A nanobody against a bacterial cupin domain

The surface covered by this nanobody was an acidic stretch of strands, loops and a short helix, with aromatic and small nonpolar side chains set among the carboxylates. It belonged to the (S)-ureidoglycine aminohydrolase cupin domain-containing protein from Micrococcales. All structures and binding outcomes here were computed, not measured.

Target: MSAGGESAADEAAAVTGAGGVTGMQPGSVVHARGASLSHEPVEGWQKVSGEPTTAAHELGAFAGTEFGLWEMSAGSMLDVEADEVFLVIGGTATVEFLEPELPSIDLEPGSIVRLGEGMRTRWTVTGAPLRKLYVVEGGE

Starting nanobody: QVQLVESGGGLVQAGGSLRLSCAASGSFSRYNFMGWYRQAPGKQRELVAAIFGGGITIYADSVKGRFTLSRDNAKNTVYLQMNSLKPEDTAVYYCNVYHHQSYWGQGTQVTVSS

Backbone model:
């Protein structure tokens, strides 16, 4: 059974299975608000209240960065951040900065946030789901 | 996508030592953290040890003082040195990379005989 040749129309499909490196090519579009994301429960150390779940989907890379979508359902969780910039696409939440300690911020669609590597945070999503486009340092 | 290559594991007598390793694609600055979880039969998967940006490490209470997590930044590899092993440490050990969501290795069996 050949799985590698099913979608022959995209340039990304032409590299199927070879290195797992696929992503948005110049000229492509993703409609971020409507994209389907697969959620998983947060890990036990992350759960603060409710039954939050998260999803992540890498979209691509450019200019030494990697970008994708992240989403969190209703609830509260602890997290450890990457060096990152993100834009909120939908939802509302509060982010508390636990280490280093900084004033908390309230998120709404259109919020742009800068996170530092290793920041320890608590996220509380009140207008679920909270969806963001993230941009981080790219791999190779 | 995150690629993980893990090794180590095996059978060891109580009181013995074992070292696990896990290499991830990409640099550590890309990830939220990297580390190890374990799952014993009939139990929930639990965090064993993780290393964050800046080199900060955390350990489950049950392994503190016996297990040491370290990293080699040039190889994007973390090592779990497990000393003074007990039968209660018997489990499948999973390498974990947290990059906005968890990514898991295939798991390696550690069996500690009495």
């Amino acid at each position: 059974m050949s799985a590698g040749g099913e979608s022959a129309a995209d340039e990304a499909a032409a590299v199927t299975g070879a290195g797992g490196v696929t992503g948005m090519q110049p000229g492509s579009v993703v409609h971020a608000r409507g994209a389907s994301l697969s959620h998983e429960p947060v890990e036990g150390w992350q759960k603060v209240s409710g039954e939050p779940t998260t999803a992540a989907h890498e979209l691509g890379a450019f200019a030494g960065t990697e970008f994708g979508l992240w989403e969190m359902s209703a609830g509260s969780m602890l997290d450890v951040e990457a060096d990152e910039v993100f834009l909120v696409i939908g939802g509302t939440a509060t982010v508390e900065f636990l280490e280093p300690e900084l004033p908390s911020i309230d998120l709404e669609p259109g919020s742009i946030v800068r996170l530092g590597e290793g920041m320890r945070t608590r996220w509380t999503v009140t207008g679920a789901p909270l969806r963001k486009l993230y941009v981080v340092e790219g791999g190779e | 996508q995150v690629q993980l290559v893990e090794s180590g594991g095996g059978l060891v007598q109580a009181g013995g030592s074992l070292r696990l390793s896990c290499a991830a694609s990409g640099s550590f600055s890309r990830y939220n953290f990297m580390g190890w979880y374990r799952q014993a039969p009939g139990k929930q998967r639990e965090l064993v040890a993780a290393i964050f940006g800046g080199g900060i490490t955390i350990y489950a209470d049950s392994v503190k003082g016996r297990f040491t997590l370290s990293r080699d930044n040039a190889k994007n590899t973390v090592y779990l040195q497990m000393n003074s092993l007990k039968p209660e440490d018997t489990a499948v050990y999973y390498c974990n990379v947290y990059h906005h969501q968890s990514y898991w290795g295939q798991g390696t069996q550690v069996t500690v005989s009495s």

Numbering runs sequentially along each chain, not by an antibody scheme. Mutations were always in the binder, and each trial was compared with the reference, the best design up to that point.

Trial 1. It seemed that glutamate in place of Ser29 and serine in place of Gly53, introduced into the starting design, were highly unfavorable to predicted binding. No reliable pose emerged. In CDR1, Ser29 had hydrogen-bonded to target Glu137, so a carboxylate there may have been repelled. Gly53, in CDR2, had only grazed target Glu117, and its share was unclear.

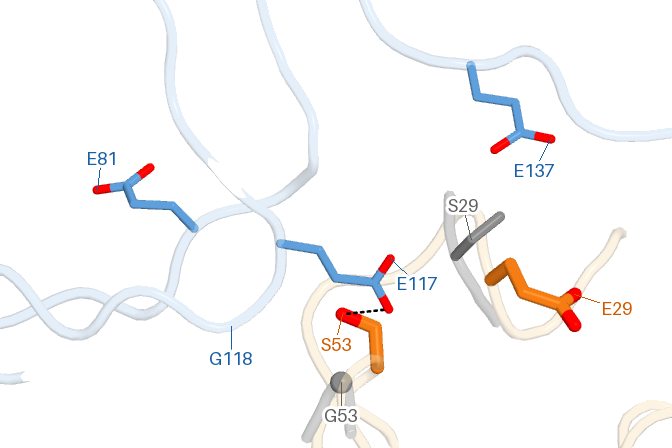
Glutamate at 29 and serine at 53 near target Glu117 and Glu137, with old side chains gray, new ones orange and target residues blue. Throughout, dashed lines are the polar contacts of just the one model drawn; the description keeps to bonds found in a majority of the models.

Trial 2. Versus the reference, the variant with serine in place of Phe52 and phenylalanine in place of Tyr98 was predicted to be much the weaker binder. It had no dependable pose. Phe52 had rested on target Val80, while Tyr98, in CDR3, had hydrogen-bonded to target Gln46 and Asp79. Losing either the Phe52 ring or the Tyr98 hydroxyl could have been responsible.

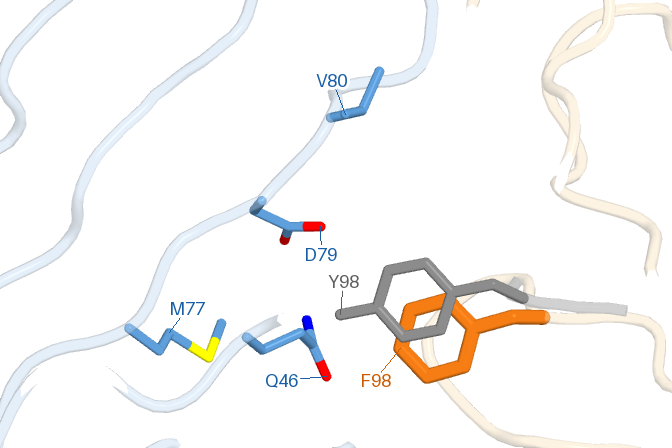
Phenylalanine in place of Tyr98, with target Gln46, Asp79 and Val80.

Trial 3. Incorporating leucine in place of Asn32, arginine in place of His100 and lysine in place of Gln101 sharply reduced predicted affinity. The binder could not be placed with confidence. Asn32 had hydrogen-bonded to the backbone of target Val80, which a leucine side chain cannot do. His100 had lain against target Trp70 and Tyr134 and bonded to Glu84, and Gln101 had touched target Ala55 and Ala56. Added positive charge apparently could not make up for disturbing these fits.

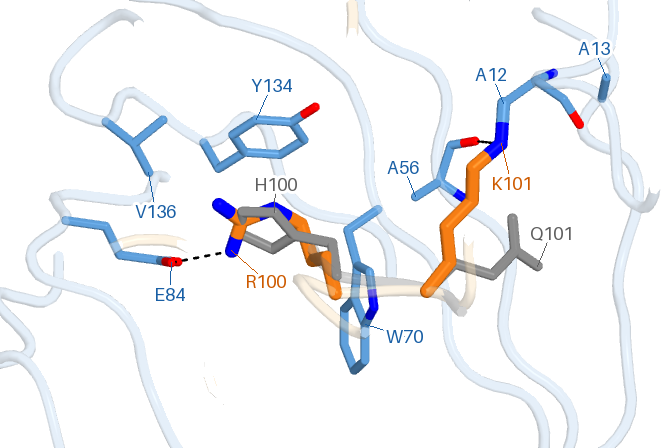
Arginine at 100 and lysine at 101, with target Ala56, Trp70, Glu84 and Tyr134.

Trial 4. According to the prediction, glycine in place of Ser29, proline in place of Gly53 and methionine in place of Tyr98 made the binder worse at holding the target. Again the pose was uncertain. Positions 29 and 98 lost their hydrogen-bonding hydroxyls, and proline would have constrained CDR2, but these effects could not be separated.

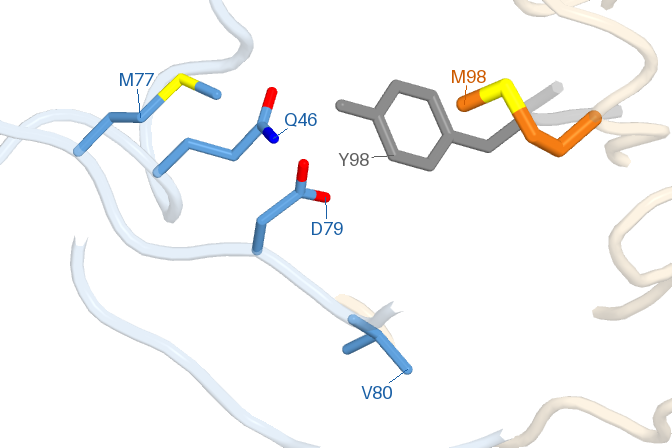
Methionine in place of Tyr98, with target Gln46, Met77 and Asp79.

Trial 5. All told, the variant with lysine in place of Phe33, valine in place of Gly53 and leucine in place of Gly54 was predicted to bind more strongly. Lys33 kept the old contact with target Trp45. Where the glycines had scarcely reached the surface, Val53 now lay against target Glu117 and Leu54 against Gly118. The pose shifted, bringing binder Ser27 to target Glu58 and Gly139 and binder Phe28 to Glu58, while framework Arg45 lost its salt bridge to target Glu43. Fuller CDR2 packing and a charge suited to the acidic surface may both have helped. This became the reference.

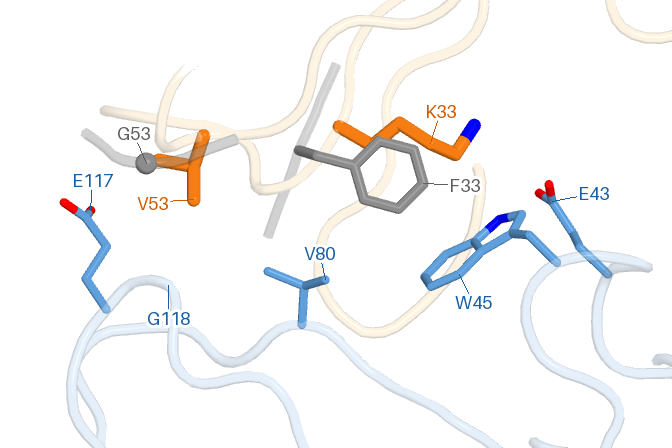
Lysine at 33 and valine at 53, with target Trp45, Glu117 and Gly118.

Trial 6. It seemed that serine in place of Tyr98, tyrosine in place of Gln101 and glutamate in place of Tyr103 were very unfavorable to predicted binding. Ser98 kept none of the tyrosine's hold on target Trp45, Gln46 and Asp79. Tyr101 traded a hydrogen bond to the backbone of target Ala56 for packing on Glu58. Glu103 lost the hydrogen bond to that same target glutamate, plausibly through repulsion. The binder moved, and its Gln1 and Ser27 lost hydrogen bonds too.

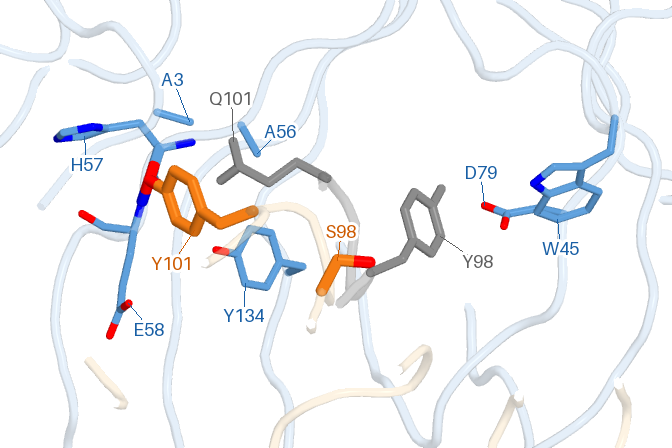
Tyrosine at 101 and serine at 98, with target Trp45, Ala56, Glu58 and Asp79.

Trial 7. Versus the reference, the variant with asparagine in place of Ser102 was probably the stronger binder, by prediction. Both side chains at this CDR3 position hydrogen-bonded to target Glu43. The longer amide may have reached it more comfortably, though the contacts did not explain the gain. Asn102 was carried forward.

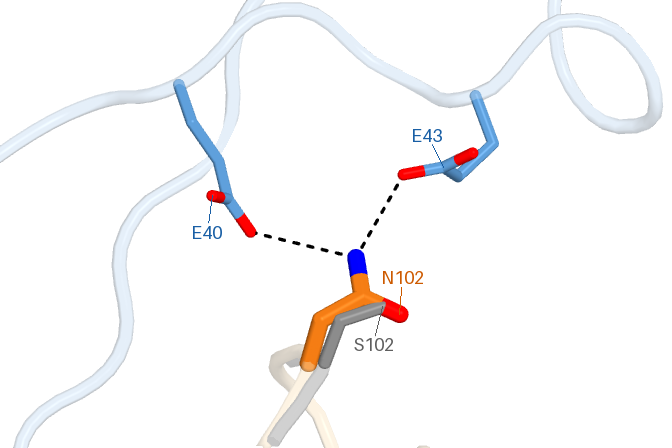
Asparagine in place of Ser102, with target Glu40 and Glu43.

Trial 8. Incorporating leucine in place of both Gly26 and Phe52 greatly reduced predicted affinity. No convincing pose was found. Gly26, in CDR1, had only brushed target Gly139, whereas Phe52 had spanned target Trp45 and Val80. Leucine may have covered that patch less well than a flat ring, or restricted the loop at 26.

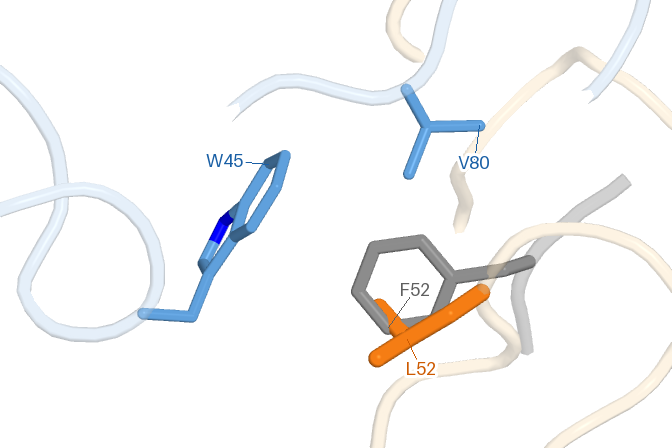
Leucine in place of Phe52, overlaid on the earlier pose, with target Trp45 and Val80.

Trial 9. According to the prediction, glycine in place of Ser27 and glutamate in place of Ser29 made the binder far worse at holding the target. Its placement became unreliable. Ser27 had hydrogen-bonded to target Glu58, touched Glu66 and paired with the Gly139 backbone. Ser29 had lain against target Glu137, so like charges may again have clashed.

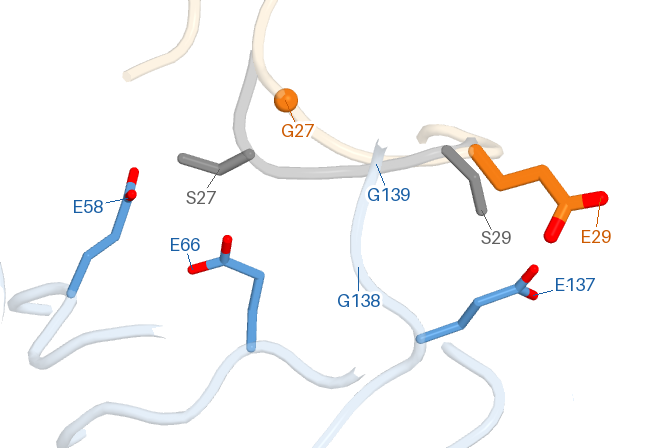
Glycine at 27 and glutamate at 29, overlaid on the earlier pose, with target Glu58, Glu66, Glu137 and Gly139.

Trial 10. All told, the variant with tryptophan in place of Phe52 was predicted to bind about the same. The indole covered target Trp45 and Val80 as the phenyl ring had. Binder Leu54, Ile56 and Ile58 gained packing, but Lys33 and Tyr98 left target Trp45, and Tyr98 lost its bond to target Gln46. Gains and losses apparently cancelled, and Phe52 stayed.

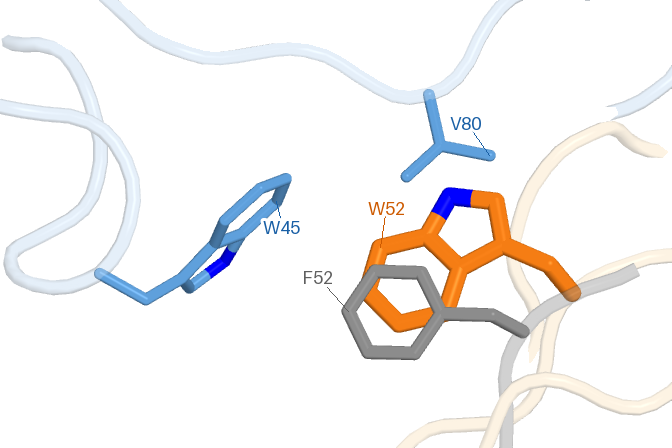
Tryptophan in place of Phe52, with target Trp45 and Val80.

Trial 11. It seemed that proline in place of Gly26 was, on its own, strongly unfavorable to predicted binding. No trustworthy pose remained. Since the glycine had hardly touched the target, the cause probably lay in the backbone: CDR1 may have needed a conformation that glycine adopts easily.

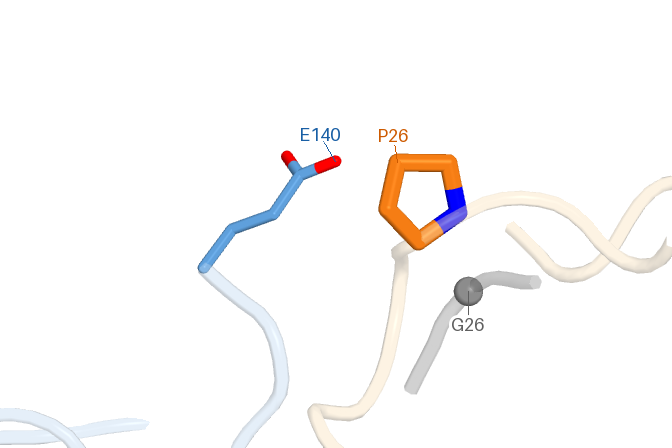
Proline in place of Gly26, with target Glu140.

Trial 12. Versus the reference, the variant with glycine in place of Phe28, leucine in place of Phe52 and isoleucine in place of Leu54 was predicted to be a far weaker binder. It found no settled pose. Phe28 had lain across target Glu58, Glu66 and Val136, Phe52 across Trp45 and Val80, and Leu54 on Gly118. Removing the aromatic rings was a plausible cause, though no mutation was isolated.

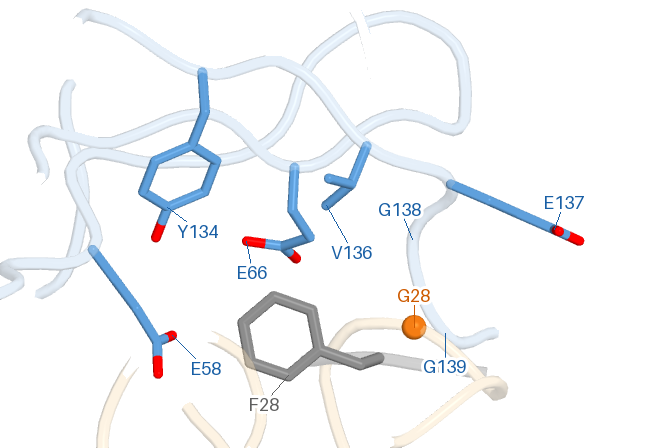
Glycine in place of Phe28, overlaid on the earlier pose, with target Glu58, Glu66 and Val136.

Trial 13. Incorporating serine in place of Ile56 and arginine in place of His99 boosted predicted affinity. In CDR2, Ile56 had made no lasting contact, whereas Ser56 hydrogen-bonded to target Arg120. In CDR3, Arg99 kept the histidine's packing on target Val136 but not on Ala82. It formed no salt bridge, although its charge may have suited the surroundings. Binder Tyr98 gained target Val80, while Ser27 lost target Glu66 and Asn102 its bond to target Glu43. The pair entered the reference together.

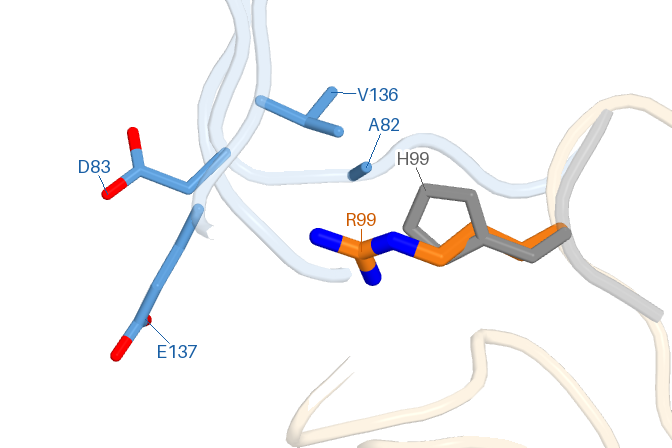
Arginine in place of His99, with target Ala82, Asp83, Val136 and Glu137.

Trial 14. According to the prediction, leucine in place of Gly26, threonine in place of Ser27 and leucine in place of Val53 made the binder much worse at holding the target. The contacts hardly showed why. Leu26 skimmed target Gly139 and Glu140, Thr27 kept the backbone bond to Gly139, and Leu53 still met target Glu117. Loop strain from losing Gly26 would have fitted the earlier results.

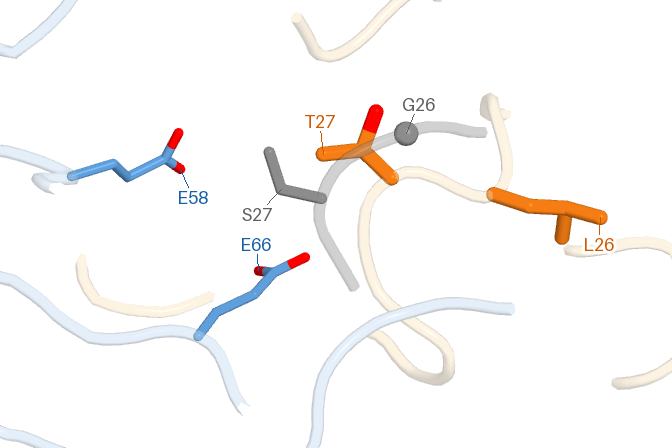
Threonine at 27 and leucine at 26, with target Glu58 and Glu66.

Trial 15. All told, the variant with isoleucine in place of Phe52 and leucine in place of Tyr98 was predicted to bind far more weakly. Ile52 kept target Trp45 but lost Val80 and Arg120. Leu98 made only glancing contacts, without the hydrogen bonds to target Gln46 and Asp79. The pose shifted, and binder Lys33 and Tyr37 lost their grip on target Trp45 and Glu43, respectively. Aliphatic side chains appeared to be poor substitutes for this aromatic pair.

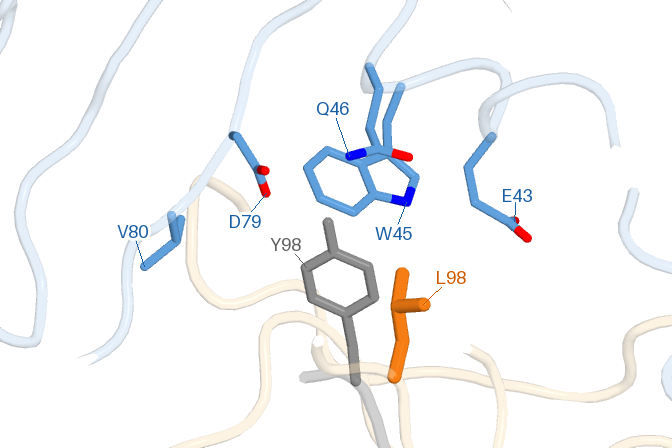
Leucine in place of Tyr98, with target Trp45, Gln46, Asp79 and Val80.

Trial 16. It seemed that arginine in place of Gln101 was essentially inconsequential for predicted binding. Either residue lay against target Ala56. Binder Arg99 gained a salt bridge to target Glu66, and Asn102 a hydrogen bond to target Glu40, without net benefit. Gln101 was retained.

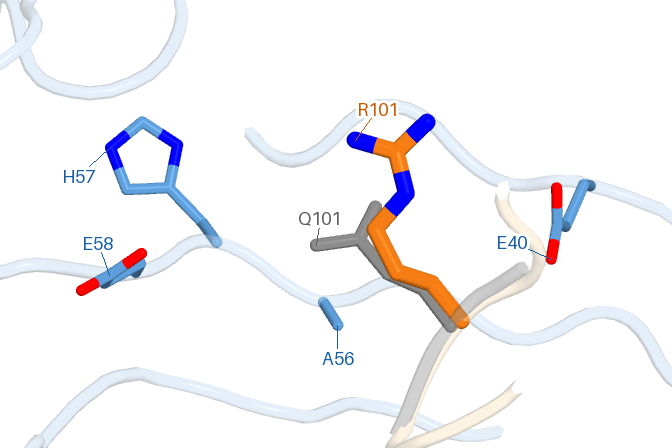
Arginine in place of Gln101, with target Glu40, Ala56 and Glu58.

Trial 17. Versus the reference, the variant with isoleucine in place of Lys33, tyrosine in place of Phe52 and isoleucine in place of His100 was predicted to be the weaker binder. Ile33 added target Val80 to its Trp45 contact, but Tyr52 lost Trp45. Ile100 kept target Tyr134 and reached Val136, giving up Trp70 and the hydrogen bond to Glu84. Framework Tyr37 also left target Glu43. The lost polar interactions may have outweighed the new packing and a new salt bridge from binder Arg99 to target Glu117.

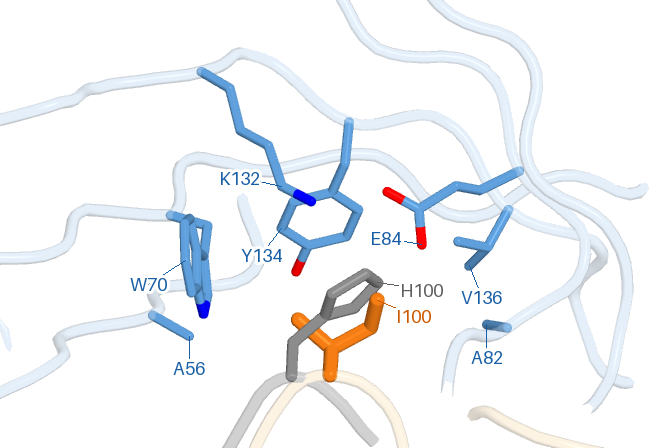
Isoleucine in place of His100, with target Trp70, Glu84, Tyr134 and Val136.

Trial 18. Incorporating glutamine in place of Val53 steeply reduced predicted affinity. Yet Gln53 kept the packing on target Glu117 and added a hydrogen bond to it, while binder Arg99 gained a salt bridge there. Binder Asn32 exchanged packing on target Ala82 for a bond to the Glu81 backbone. These contacts did not explain the drop; compact, β-branched valine may have supported CDR2 better.

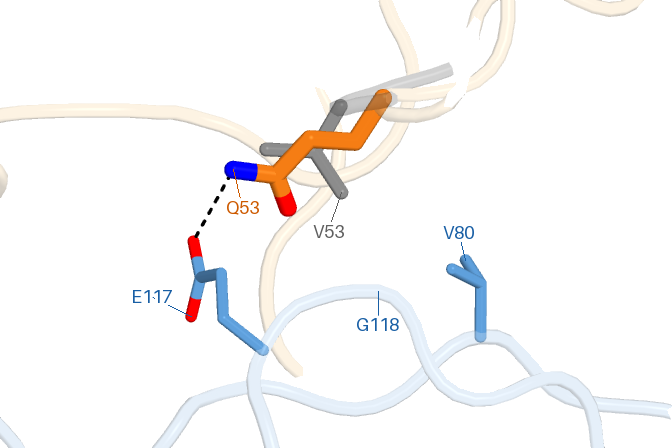
Glutamine in place of Val53, with target Val80, Glu117 and Gly118.

The best design came from trial 13 and carried Lys33, Val53, Leu54, Ser56, Arg99 and Asn102. It was predicted to bind far better than the starting nanobody, with a confidently modelled interface.

Final nanobody: QVQLVESGGGLVQAGGSLRLSCAASGSFSRYNKMGWYRQAPGKQRELVAAIFVLGSTIYADSVKGRFTLSRDNAKNTVYLQMNSLKPEDTAVYYCNVYRHQNYWGQGTQVTVSS

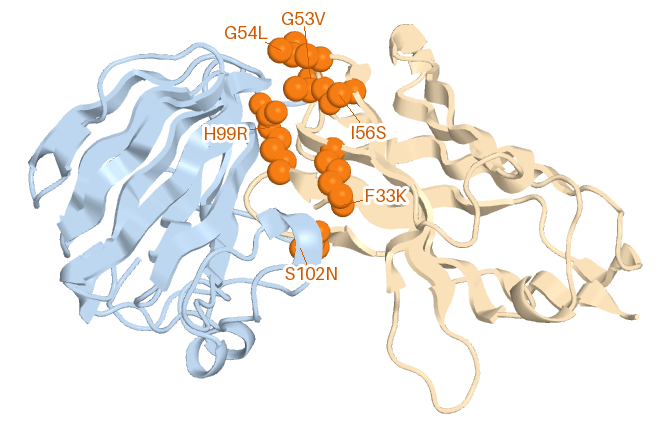
The final complex, with the target pale blue, the binder pale orange and side chains that differ from the start as orange spheres.

The predictions favored aromatic residues around target Trp45 and Val80: phenylalanine or tryptophan at binder position 52, and tyrosine at 98, which also hydrogen-bonded to target Gln46 and Asp79. His100 supplied a similar mix of ring packing and polarity at target Trp70, Tyr134 and Glu84. The case for Tyr98 and His100 rested on contacts and combined mutations, since neither was changed alone.

Around these, the predictions favored glycine at 26, valine at 53 and asparagine at 102, each supported by a single mutation. Lys33, Leu54, Ser56 and Arg99 were favored as parts of groups. Binder Arg30 and Arg45 formed salt bridges to target Glu117 and Glu43, respectively, and Ser27, Asn32, Tyr37 and Tyr103 added hydrogen bonds.

The changes to avoid, on these predictions, were replacing Gly26, lengthening Val53, putting nonaromatic residues at 52 or 98, and probably placing glutamate at 29 or 103, opposite target carboxylates. Extra positive charge or an extra hydrogen bond did not by itself ensure better predicted binding.